A minibinder against Comamonas CheW

An arginine, long and positively charged, stands on a strand of the chemotaxis protein CheW from Comamonas, in a site otherwise rich in leucine, valine and isoleucine. Facing it is a helical minibinder of 93 residues. The structures and all effects on binding described here come from computational prediction, not from measurements at the bench.

The target sequence is MALTPATEPAPLHLLFNLGADRYALPASVVRKIMPLQRLKHVPEAPAWVAGLLSYHGEIIPVLDLCQRVFGQKARHSINTRMVLLHYSSTQSLGLILEKANQVMRLPSPAQQPTGLDAGGAYLGAVQAQGLGDMIQHISIEGLLPPDMVQLLFPPQGKLA

The starting binder is NEISEIEKYLFKKMDRVGAGFLYLYFTADDEEELEKKMRKVFKKFSKEELKFLLEYFENELENAKNSGENKQFAEIYEKFIKFLKEYIKELEQ

Backbone model:
């Protein structure tokens, strides 16, 4: 019997924790999931910028979202990962995410509202997932303010 | 209805397995490690289940190609299909 889906399946997401709560980002933007790495400090950046990663000749800025959202660094446990994302067609961005251990399909409950004001632009819809579980969607587009884009992605793309 | 329930079960099972292979893809250091880990999982399936998994990967590849925005997934599923076809061929020898 042939496997034939009746409708387009719900999009895939990477699940993770910030603090005690469960979050999701689209798996389509994930580039790599790896163990935590040593990072070069960026002295002029906010505390939630964890540092710079050297990865295959590319310098990738890395954020600690737990620090940004809750003011506390992500816990360094066996399940805490450095997740590299395709931030744009030419730029990668790393995130330090706790319990980044599962890919699953979630309905797309909204057009990832970017309408949350100040500091919350990247926080999208909240989705209930049966039995009272709540998953907060995160939009990649709003993760970096423009001044941080300039600081973290300098226009030096001609070096090679 | 009973046929529909069996189809739903098989599809749901392969979807969970497929998500697991994507996680292996994102976490593997290189293609050799990915292939080795996938083969360990393939060994847990019957030949019939592996053929069903192949159909699942082929459907997902077509979905990714038609989406336009999931171009990354197309390359991933092509790689999965290659490894699975090679494994199935070895079983038939």
């Amino acid at each position: 019997m042939a496997l034939t889906p009746a409708t387009e399946p719900a999009p895939l997401h990477l699940l993770f924790n910030l603090g005690a709560d469960r979050y999701a980002l689209p798996a389509s933007v994930v580039r790599k999931i790896m163990p935590l790495q040593r990072l070069k400090h960026v002295p002029e950046a906010p505390a939630w910028v964890a540092g710079l990663l050297s990865y295959h000749g590319e310098i990738i800025p890395v954020l600690d979202l737990c620090q940004r959202v809750f003011g506390q660094k992500a816990r360094h446990s066996i399940n805490t990962r450095m997740v590299l994302l395709h931030y744009s067609s030419t730029q990668s961005l790393g995130l330090i995410l706790e319990k980044a251990n599962q890919v699953m399909r979630l309905p797309s409950p909204a057009q990832q509202p970017t309408g949350l004001d100040a500091g919350g632009a990247y926080l999208g819809a909240v989705q209930a997932q049966g039995l009272g579980d709540m998953i907060q969607h995160i939009s990649i587009e709003g993760l970096l303010p423009p001044d941080m884009v300039q600081l973290l992605f300098p226009p030096q793309g001609k070096l090679a | 209805n009973e046929i529909s329930e069996i189809e739903k079960y098989l599809f749901k099972k392969m979807d969970r397995v497929g998500a697991g292979f994507l996680y292996l893809y994102f976490t593997a250091d290189d293609e050799e490690e990915l292939e080795k880990k996938m083969r360990k999982v393939f060994k847990k399936f019957s030949k019939e289940e592996l053929k069903f998994l192949l159909e699942y990967f082929e459907n997902e590849l077509e979905n990714a190609k038609n989406s336009g925005e999931n171009k990354q997934f197309a390359e991933i599923y092509e790689k999965f299909i290659k490894f699975l076809k090679e494994y199935i061929k070895e079983l038939e020898q």

That arginine is the target's R105. It forms salt bridges with the binder's D15 and E60 and a hydrogen bond with its Y56. The binder's first helix lays A19, L22, Y23 and F26 across a nonpolar patch comprising the target's L12, V30, I33 and V103. Each variant changes one binder residue in the best design so far and is compared with that design.

F26H is expected to reduce affinity sharply. F26, in the first helix, rests against the target's V30 and I33 and shares a main-chain hydrogen bond with I33. With histidine, no reliable binding arrangement emerges. A smaller, polar ring probably suits these hydrocarbon neighbours poorly.

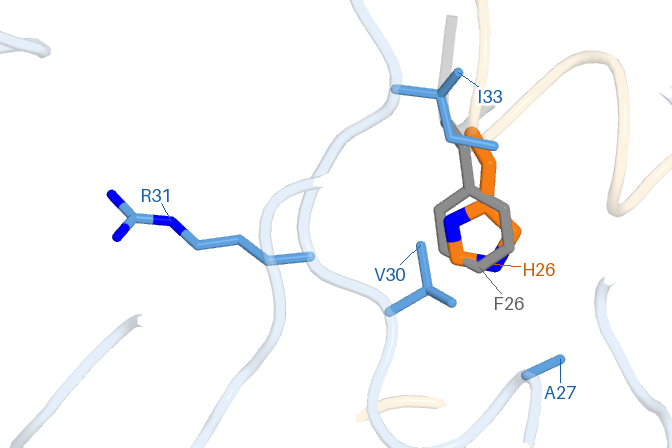
F26H laid onto the earlier design's pose near target A27, V30, R31 and I33, with the old side chain gray, the new one orange and target residues blue. The close-ups each come from a single predicted structure, whose polar contacts are dashed; the discussion ignores those that don't recur across predictions.

With T27S, predicted affinity rises. The threonine sits against the target's I33, whereas serine only grazes K32 and I33. Elsewhere, the binder's Y23 reaches target L14, and its F52 and E55 meet target M1. Removing a methyl group may let the helix settle more comfortably. The replacement is carried forward.

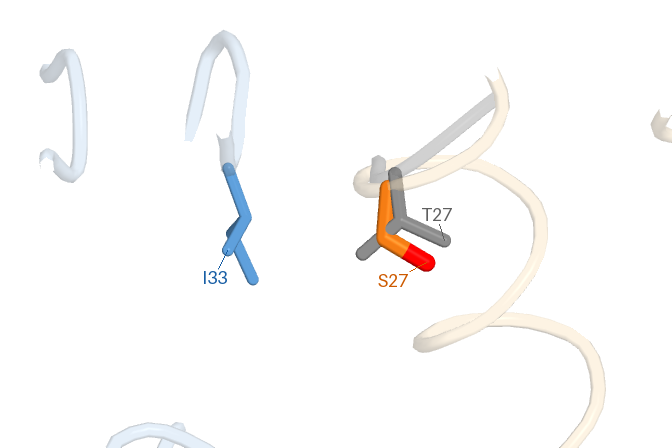
T27S beside target I33.

D15Y is predicted to weaken binding greatly. Tyrosine, at this first-helix position, lies against the target's P5 and R105 and even hydrogen bonds to the arginine, but the aspartate's salt bridge is gone. So are the contacts of binder F52 and E55 with target M1. A neutral hydrogen bond seems a poor substitute for the charge pair.

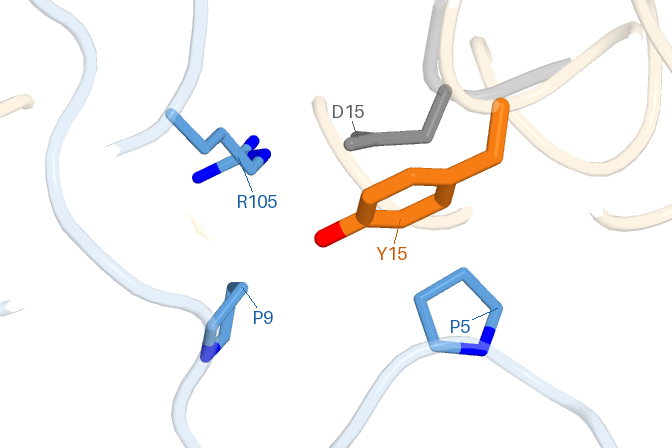
D15Y with target P5, P9 and R105.

E69K leaves predicted affinity about the same. The glutamate, in a binder loop, has no consistent partner, and lysine merely brushes the target's S28, while binder E55 loses target M1. Charge appears to matter little this far out, and the glutamate stays.

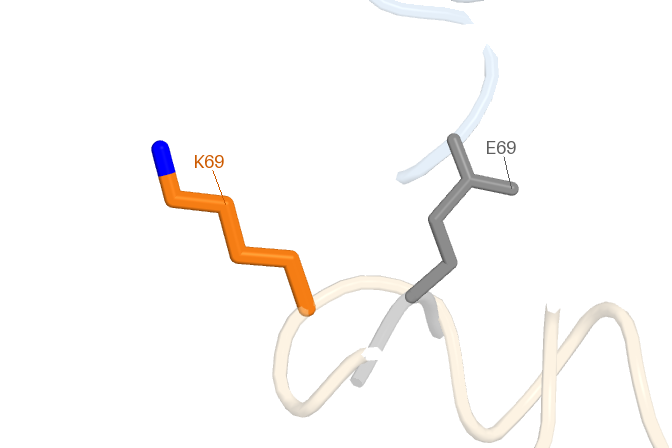
E69K, with no target residue close enough to be drawn.

Predicted affinity falls steeply with F26Y. As with histidine, the model finds no dependable placement to succeed the one that holds phenylalanine against the target's V30 and I33. Tyrosine adds only a hydroxyl, so the site may lack room or a partner for it. Both replacements bring polarity to a nonpolar contact.

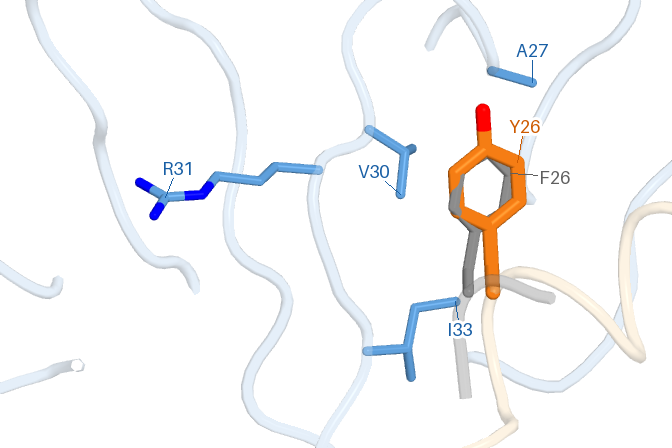
F26Y laid onto the earlier design's pose, with target A27, V30, R31 and I33.

F11I has little effect on predicted affinity. In the first helix, F11 leans on L3 and P5 near the target's N terminus, and the shorter isoleucine makes no lasting contact. Binder Y23 also loses its packing with target L14 and A100, and binder F52 with M1. These losses are apparently affordable, but the replacement is not kept.

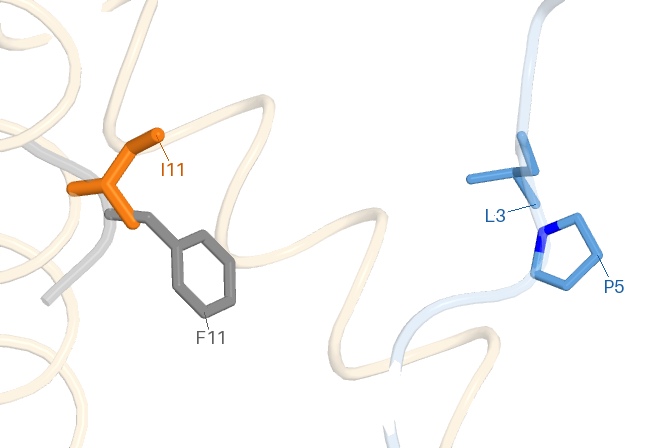
F11I near target L3 and P5.

I3Q is expected to enhance affinity. Neither residue, at the beginning of the first helix, holds a contact with the target, and binder E55 loses its contact with target M1. The contacts do not explain the gain, though glutamine generally suits an exposed helical position. Q3 joins S27 in the best design so far.

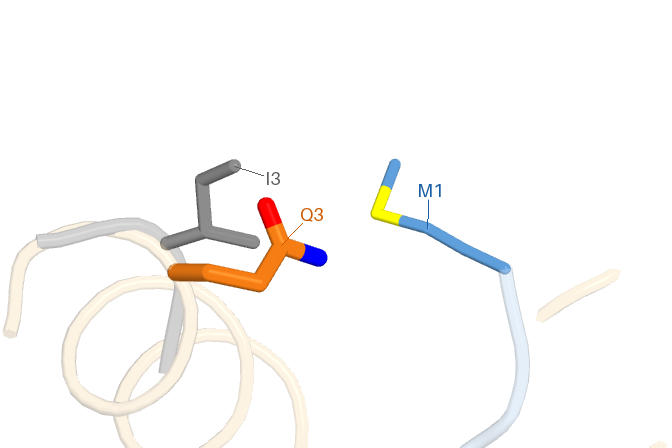
I3Q near target M1.

Tried on this new background, E69K again leaves predicted affinity essentially unchanged. The loop goes from no stable contact to a glancing one with the target's S28, and E69 is retained.

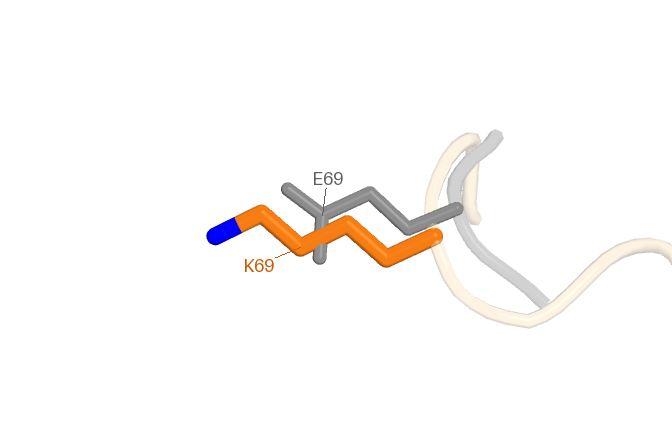
E69K, with no target residue near enough to appear.

With Q72N, predicted affinity holds roughly level. From the fourth helix, Q72 hydrogen bonds to the target's H86 and to the backbone of V30. Asparagine, one methylene shorter, only skims S28 and H86. Those bonds may add little because water can satisfy the same groups. Glutamine remains.

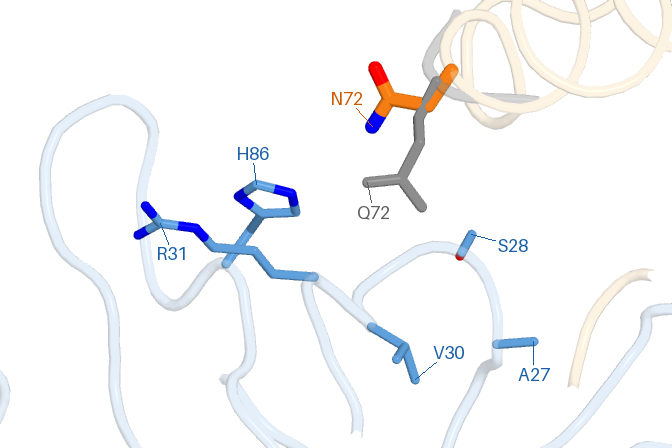
Q72N with target A27, S28, V30, R31 and H86.

A28V makes no clear difference to predicted affinity. This loop residue hydrogen bonds to the target's K32 through its backbone, which valine does just as alanine does. The binder's D29 gains a salt bridge with K32, without evident benefit, and alanine stays.

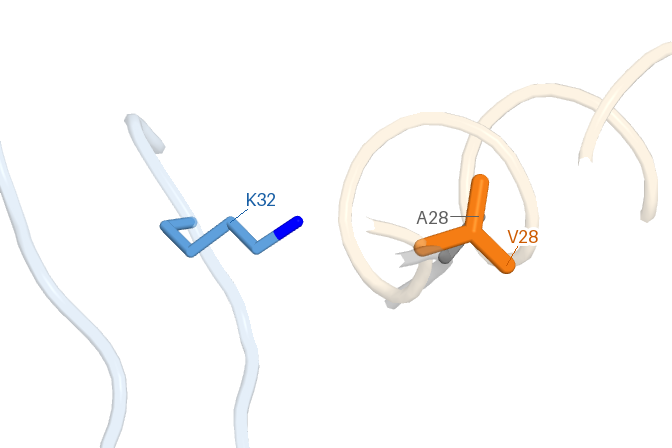
A28V beside target K32.

Predicted affinity decreases markedly with D15P. Proline gives up both the packing and the salt bridge with the target's R105. Binder L22 gains target V103, but binder Y23 loses packing with L14 and A100, and binder Q72 its bond to V30. Proline may distort the helix, and like tyrosine it removes the negative charge, which is the likeliest common cause.

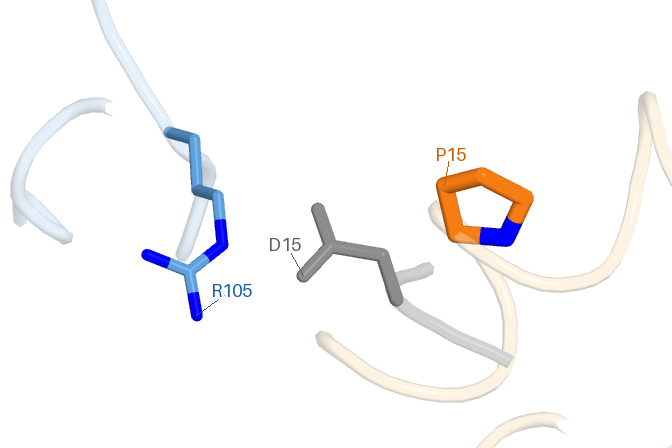
D15P beside target R105.

E60Y is predicted to leave binding much as it is. E60, in the third helix, also forms a salt bridge with the target's R105, while tyrosine makes only faint contact with L12 and R105. This bridge therefore looks more dispensable than the one from D15. The tyrosine is not adopted.

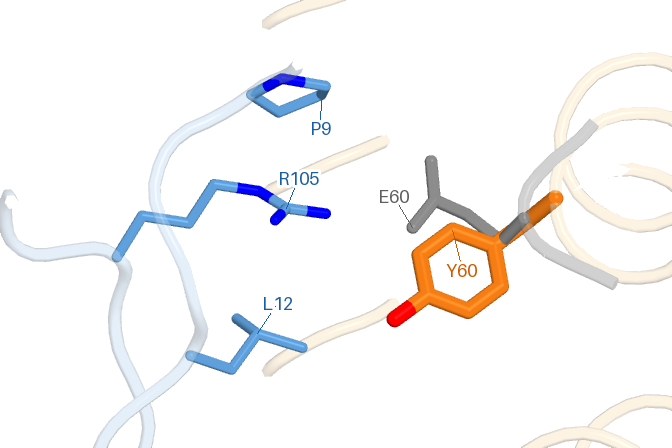
E60Y with target P9, L12 and R105.

F73L is expected to reduce affinity. In the fourth helix, F73 covers A27 and S28 on a helix of the target, and leucine retains only S28. The broad ring probably spans this surface better than a smaller, branched side chain can.

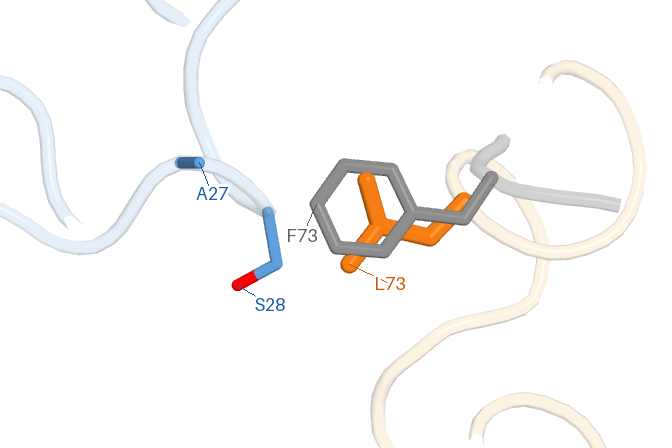
F73L against target A27 and S28.

With Y23L, predicted affinity falls. From the first helix, the tyrosine touches the target's L14, I33, A100, N101 and V103 and hydrogen bonds to the backbone of A100. Leucine keeps just N101 and V103, and the neighbouring binder L22 loses target L12. Reach and hydroxyl go together here, so either could account for the loss.

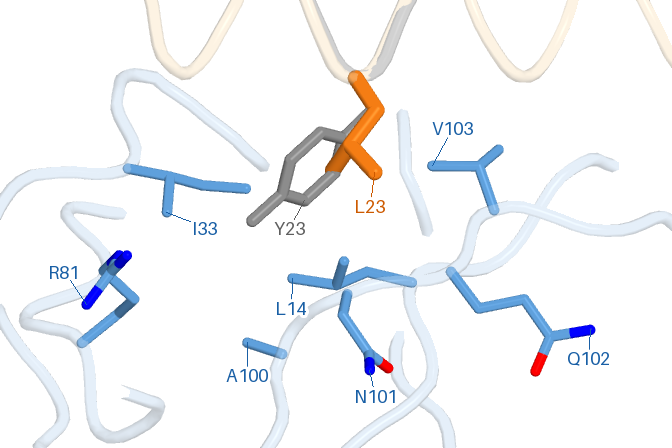
Y23L among target L14, I33, R81, A100, N101, Q102 and V103.

A19M leaves predicted affinity practically unmoved. Alanine in the first helix meets the target's V103, and methionine extends the contact to L12 and M104. There is evidently room, but the extra surface may only repay the cost of ordering a flexible chain. Alanine is kept.

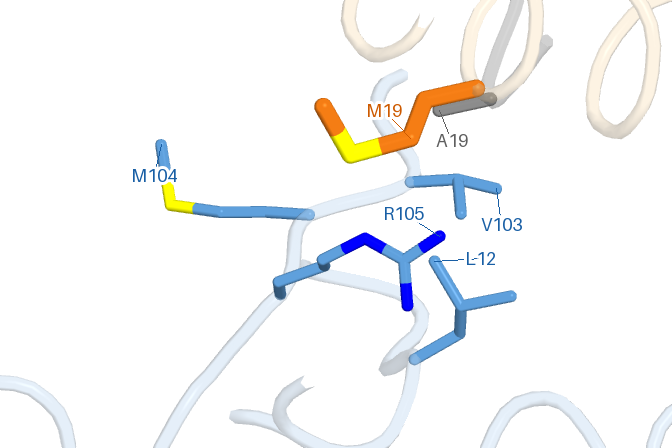
A19M with target L12, V103, M104 and R105.

Predicted affinity stays about level with F11H. In the current background F11 has no persistent contact with the target, and histidine makes none either. Together with the isoleucine result, this suggests a tolerant position, and F11 remains.

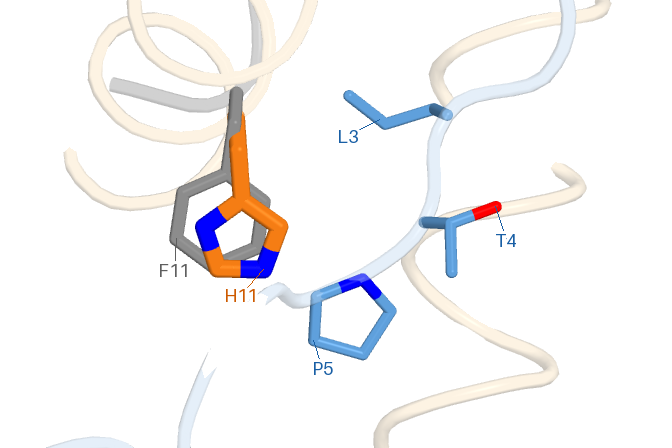
F11H near target L3, T4 and P5.

E60M is predicted to strengthen binding. The third helix trades its salt bridge with the target's R105 for nonpolar contact with P9. Tyrosine also gave up the bridge, without a gain, so the benefit plausibly comes from a flexible methionine fitting against the proline ring. The replacement is carried forward.

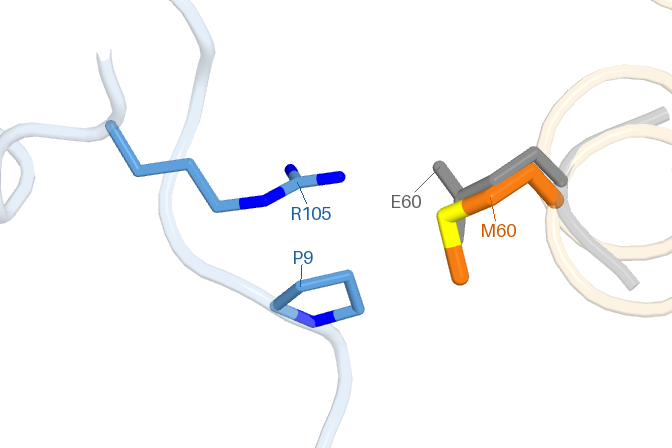
E60M with target P9 and R105.

The best design overall is I3Q+T27S+E60M. Its predicted affinity is far higher than that of the starting binder, and its interface is modelled with confidence.

Its sequence is NEQSEIEKYLFKKMDRVGAGFLYLYFSADDEEELEKKMRKVFKKFSKEELKFLLEYFENMLENAKNSGENKQFAEIYEKFIKFLKEYIKELEQ

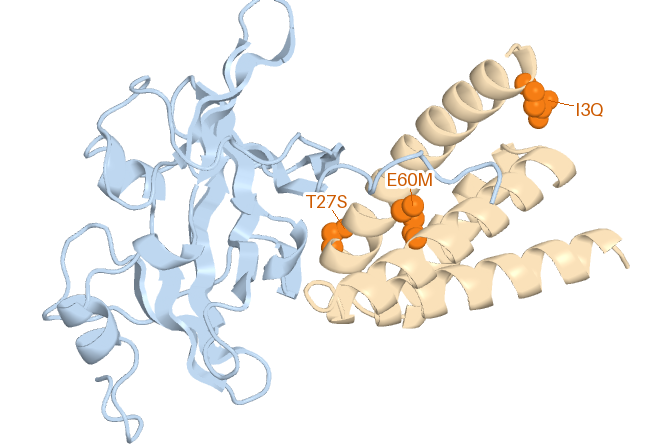
The final complex, with the target pale blue, the binder pale orange and side chains that differ from the start as orange spheres.

The predictions favor a binder whose first helix carries the interface. Position 15 wants a negative charge, here aspartate, facing the target's R105. Position 23 wants tyrosine, covering the surface around target L14, I33 and V103 and bonding to the backbone of A100. Position 26 wants the wholly nonpolar ring of phenylalanine against target V30 and I33, with a small serine next to it at 27.

Around that core, the predictions favor phenylalanine at 73 over the target's A27 and S28, methionine at 60 against its P9, and glutamine at 3, away from the interface. Binder positions 11, 19, 28, 69 and 72 tolerate the replacements tried, even when contacts come or go. The changes to avoid are a polar ring at 26, loss of the acid at 15, and shrinking the aromatic residues at 23 or 73 to leucine.